Engineer: The target is a DUF4926 domain-containing protein from Cyanophyceae: MNDIKLHDIVALTENMKIPQFMTYKEIILPRGQVGTVVENYEQGKAFEVEFANKNGQTYALISLELEKLMLLHTD

The starting antibody Fv is: VH: QVQLVQSGAEVKKPGASVKVSCKGSGYTFTDFYMHWVRQAPGQRLEWIGEIDPEDGETKYNQKFKGRVTLTVDISASTAYMELSSLRSEDTAVYYCARNEEYIPITIWGQGTLVTVSS VL: DVVMTQSPLSLPVTPGEPASISCRSSQSLKFDGRNQSLNWYLQKPGQSPQLLIYGAFKRASGVPDRFSGSGSGTDFTLKISRVEAEDVGVYYCMQYYETPFTFGQGTKVEIK

Analyst: All structures and binding outcomes here are computed predictions, not measurements.

Engineer: Numbering each chain sequentially, heavy-chain Y33 rests against target M22. Would you keep the Y33F candidate or drop it?

Analyst: Either way; predicted binding hardly shifts, so the starting design stays. Phenylalanine still meets M22, suggesting that the hydroxyl adds little.

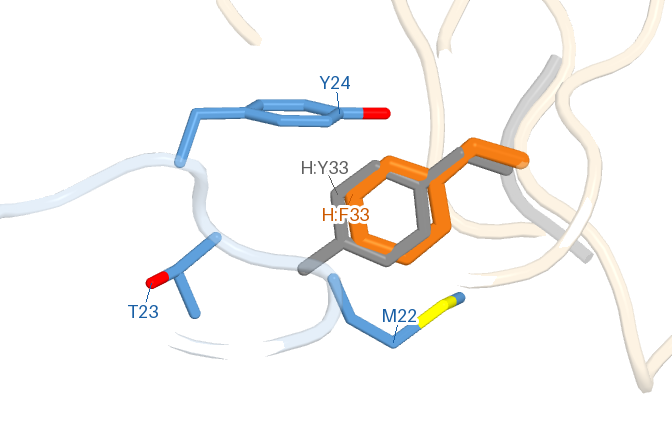
Heavy-chain Y33F near target M22, T23 and Y24, with the old side chain gray, the new one orange and target residues blue. The close-ups each come from a single predicted structure, whose polar contacts are dashed; only those that persist from model to model count as bonds in the text.

Engineer: Heavy-chain I103 grazes target Y24. Does I103S do anything to predicted binding?

Analyst: Yes, it strengthens it in the model, making this the best design so far. Heavy-chain S103 and E100 form backbone hydrogen bonds to Y24, and heavy-chain E101 pairs backbones with target M22. Heavy-chain Y102 loses its packing with target F21 and L61, as does light-chain F101 with Y24. The smaller residue may let the loop settle differently.

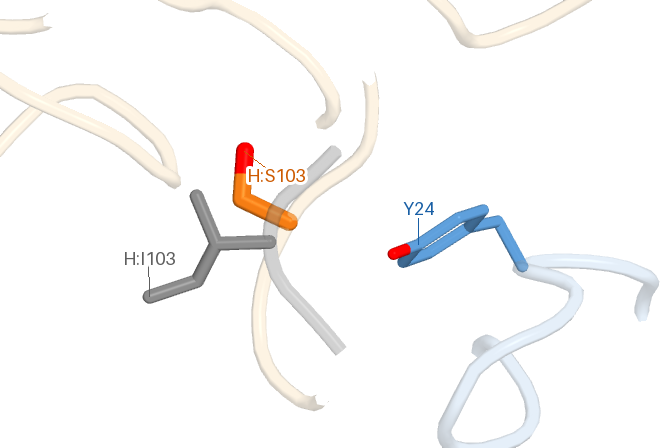
Heavy-chain I103S beside target Y24.

Engineer: Heavy-chain N99 lies against target Y24. Does N99A strengthen modelled binding?

Analyst: No, it is predicted to stay about the same, and N99 remains. Alanine hardly reaches Y24, so that packing seems dispensable.

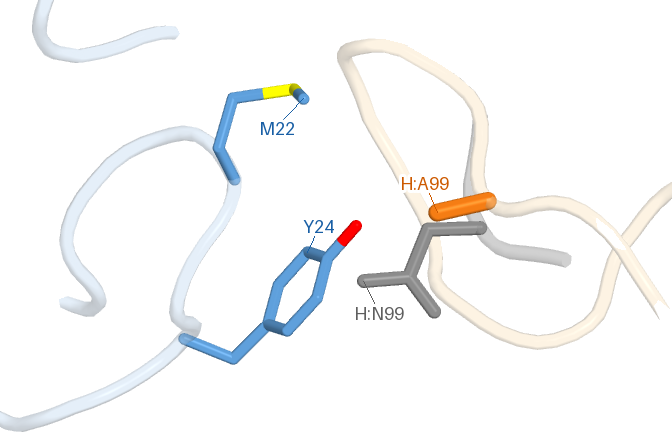
Heavy-chain N99A with target M22 and Y24.

Engineer: Light-chain G33 brushes target M16, S63, L64 and E65. Does G33Q improve predicted recognition?

Analyst: No, computed recognition worsens sharply. The model cannot place this candidate reliably. A side chain may crowd the target, or the loop may need glycine's backbone flexibility.

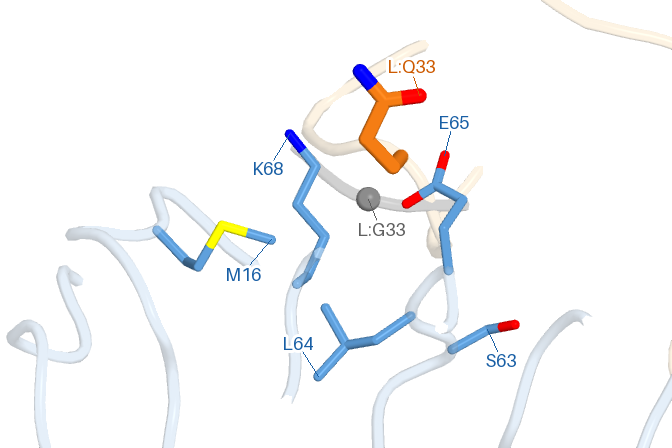
Light-chain G33Q overlaid on the earlier pose, near target M16, S63, L64 and E65.

Engineer: Light-chain G33I/F57Y changes that glycine and a ring touching target Y41 and S63. Does this candidate lose predicted affinity?

Analyst: Yes, a large loss is expected, and its binding arrangement is uncertain. That fits a need for glycine, but either swap could be responsible.

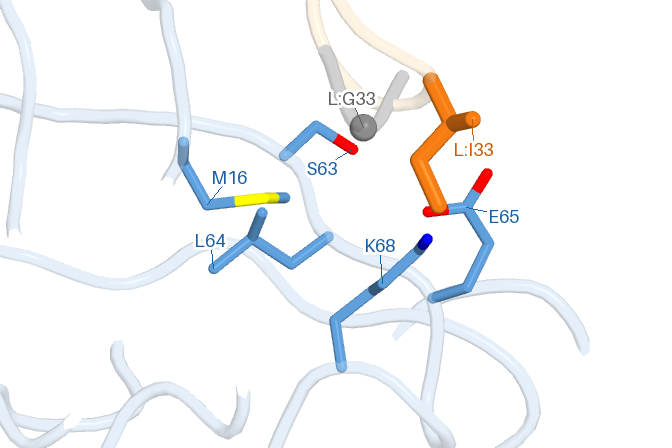
Light-chain G33I overlaid on the earlier pose, near target M16, S63, L64 and E65.

Engineer: Light-chain D32 contacts target M16 and K17, hydrogen-bonding to the K17 backbone. Does D32E improve modelled binding, or is it a liability?

Analyst: It's a predicted liability. Glutamate keeps the charge and the same contacts despite its extra length, so the contacts don't explain the decline.

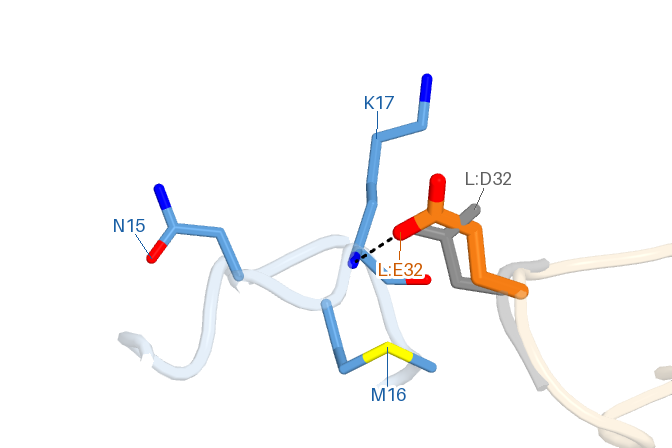
Light-chain D32E with target N15, M16 and K17.

Engineer: Light-chain N35 sits against target P19, I62 and S63 and hydrogen-bonds to the S63 backbone. Would you keep N35R or drop it?

Analyst: Drop it; predicted binding suffers badly, and no dependable complex emerges. Arginine is probably too long for a site that suits a compact amide.

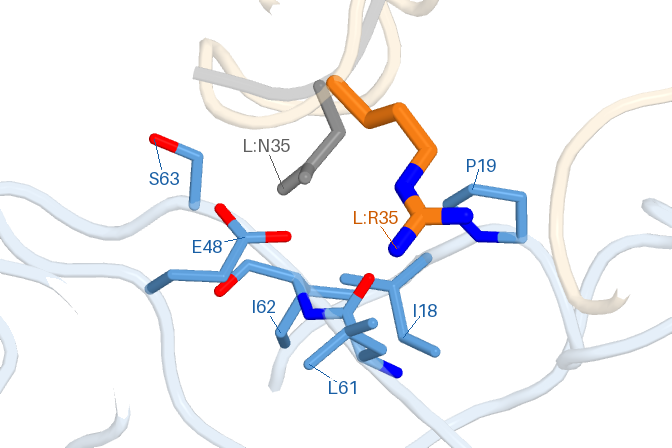
Light-chain N35R overlaid on the earlier pose, near target P19, I62 and S63.

Engineer: Back to light-chain F57, against target Y41 and S63. Does F57N affect computed binding at all?

Analyst: Yes, it greatly weakens it in the model, leaving the new contacts uncertain. A small polar side chain likely cannot replace the ring's packing against Y41.

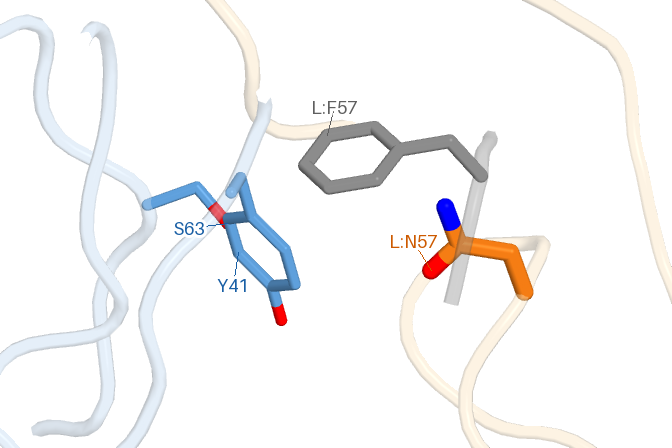
Light-chain F57N with target Y41 and S63.

Engineer: Heavy-chain Y33 now skims target T23. Light-chain R34 forms a salt bridge with target E42, contacts A46, S63 and E65, and pairs backbones with S63. Does heavy-chain Y33F/light-chain R34S strengthen predicted binding?

Analyst: No, modelled binding gets weaker. Serine keeps the S63 contacts and hydrogen-bonds to E65, but gives up the salt bridge and some packing. Heavy-chain F33 only grazes target M22, and heavy-chain E101 loses its backbone bond there. Y33F was neutral earlier, which points tentatively to the serine.

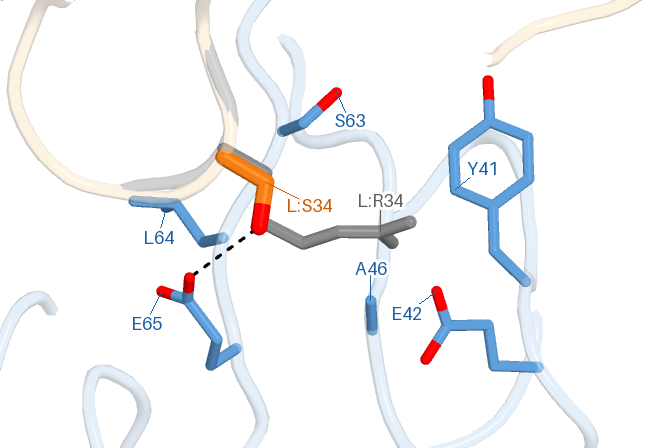
Light-chain R34S with target E42, A46, S63 and E65.

Engineer: Light-chain F31 nestles against target K17, I18, P19 and E26. Does F31V confer better predicted recognition?

Analyst: No, computed recognition is far worse, with no trustworthy placement. Valine is hydrophobic too, but probably too short to cover the patch that the ring spans.

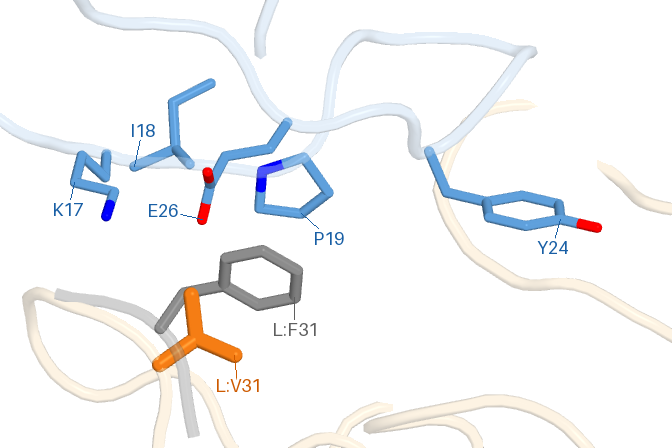
Light-chain F31V with target K17, I18, P19 and E26.

Engineer: Heavy-chain Y102 lightly touches target F21 and Y24, and light-chain R34 still bridges to target E42. Does heavy-chain Y102Q/light-chain R34L lose modelled affinity?

Analyst: No, it gains predicted affinity, and both swaps join the best design so far. Glutamine hydrogen-bonds to target E48 and the L61 backbone, and rests against L61. Leucine loses the salt bridge but keeps the backbone pairing with target S63 and packing against S63 and E65. The new polar bonds may drive the gain, though neither swap is tested alone.

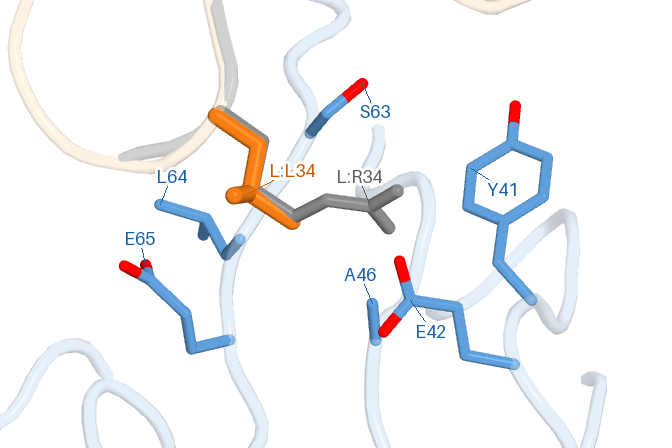
Light-chain R34L with target E42, A46, S63 and E65.

Engineer: Heavy-chain P104 leans on target Y24. Does P104L help predicted binding, or is it a liability?

Analyst: Neither; it computes as about neutral, so proline stays. Leucine reaches target T23 as well as Y24, but heavy-chain N99 and E100 lose hydrogen bonds to Y24, and heavy-chain E101 loses its bond to target M22. These changes may cancel out.

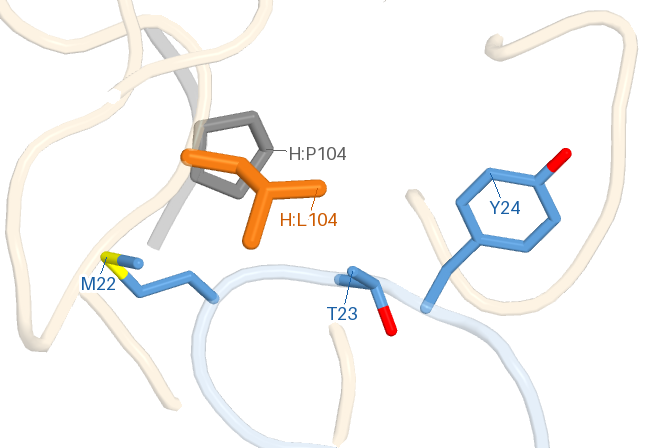
Heavy-chain P104L with target M22, T23 and Y24.

Engineer: Light-chain D32 still holds the backbone of target K17. Would you keep or drop D32Y?

Analyst: Drop it; expected binding falls steeply, and the model finds no convincing fit. A bulky ring may be unable to reproduce aspartate's close approach to the backbone.

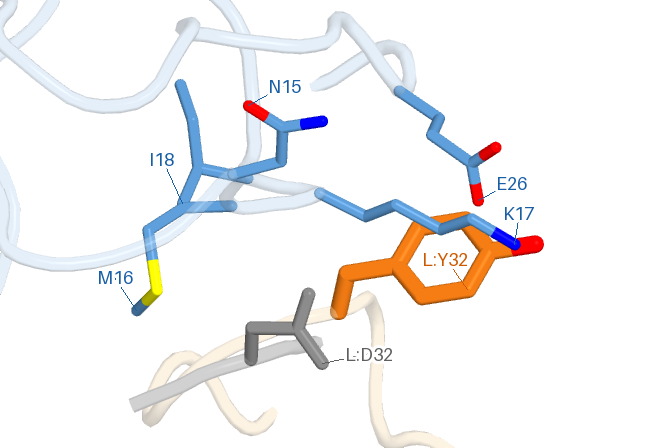
Light-chain D32Y overlaid on the earlier pose, near target N15, M16 and K17.

Engineer: Light-chain Y97 just reaches target E26. Does Y97T do anything to modelled binding?

Analyst: Yes, it is predicted to weaken it. Threonine makes no consistent target contact. Losing so faint a touch explains little, though the ring might also support neighbouring loops.

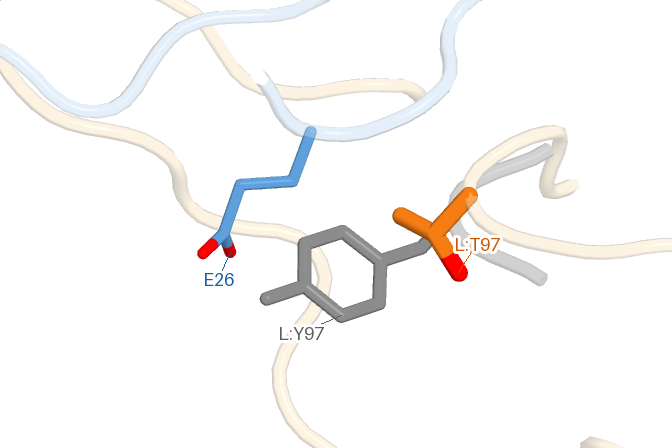
Light-chain Y97T beside target E26.

Engineer: Light-chain Y96 presses against target Y24. Does Y96I strengthen computed binding?

Analyst: No, predicted binding weakens. Isoleucine scarcely meets Y24, heavy-chain E101 loses its hold on target M22, and heavy-chain Q102 loses its bond to target E48. The ring may help position the heavy-chain loop too.

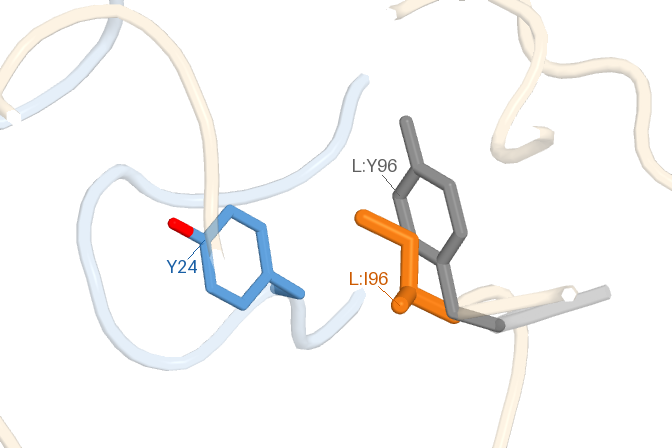
Light-chain Y96I beside target Y24.

Engineer: Light-chain D32V replaces the aspartate against target M16 and K17. Does it improve predicted recognition?

Analyst: No, modelled recognition is much worse, and the placement is unreliable. Valine's side chain cannot hydrogen-bond. Together with glutamate and tyrosine, it suggests that both short length and polarity matter here.

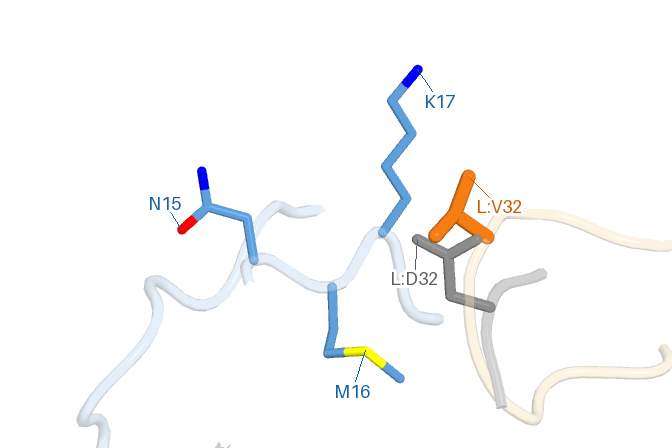
Light-chain D32V overlaid on the earlier pose, near target N15, M16 and K17.

Engineer: Heavy-chain E101 contacts target F21 and M22, pairing backbones with M22. Does E101R lose computed affinity?

Analyst: No, it gains predicted affinity and becomes the best design so far. Arginine stays against F21, forms a salt bridge with target E50 and hydrogen-bonds to target T58, while heavy-chain Q102 adds a bond to target E39. A long, positive side chain likely suits this acidic patch enough to outweigh the loop's lost hydrogen bonds to target M22 and Y24.

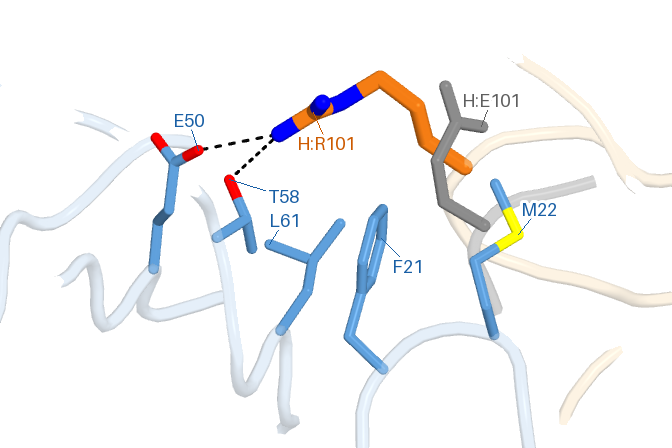
Heavy-chain E101R with target F21, M22, E50 and T58.

Engineer: Which candidate is best overall?

Analyst: The one with heavy-chain E101R/Y102Q/I103S and light-chain R34L, predicted to bind far better than the start: VH: QVQLVQSGAEVKKPGASVKVSCKGSGYTFTDFYMHWVRQAPGQRLEWIGEIDPEDGETKYNQKFKGRVTLTVDISASTAYMELSSLRSEDTAVYYCARNERQSPITIWGQGTLVTVSS VL: DVVMTQSPLSLPVTPGEPASISCRSSQSLKFDGLNQSLNWYLQKPGQSPQLLIYGAFKRASGVPDRFSGSGSGTDFTLKISRVEAEDVGVYYCMQYYETPFTFGQGTKVEIK

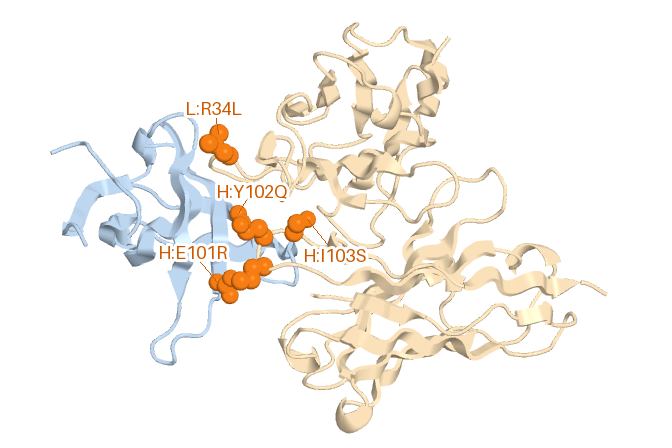
The whole final complex, with the target pale blue, the binder pale orange and side chains that differ from the start as orange spheres.

Engineer: What does this target want from a binder?

Analyst: The predictions favor a light-chain loop that hydrogen-bonds to the target's strand backbones at K17 and S63. That loop does best with a ring at 31, aspartate at 32, glycine at 33 and asparagine at 35. Light-chain 34 can do without its salt bridge, at least as leucine alongside heavy-chain Q102. Light-chain rings are also preferred at 57, near target Y41, at 96, against target Y24, and at 97. Light-chain K58 bridges to target E48, though no swap tests it.

On the heavy chain, the predictions favor arginine at 101 and glutamine at 102, offering positive charge and hydrogen-bond donors to target E39, E48 and E50, with a small serine at 103. Heavy-chain 33, 99 and 104 tolerate the swaps tried, without benefit. The changes to avoid are on the light chain: adding a side chain at 33, replacing D32, putting a long residue at 35, or trading the interface rings for smaller side chains.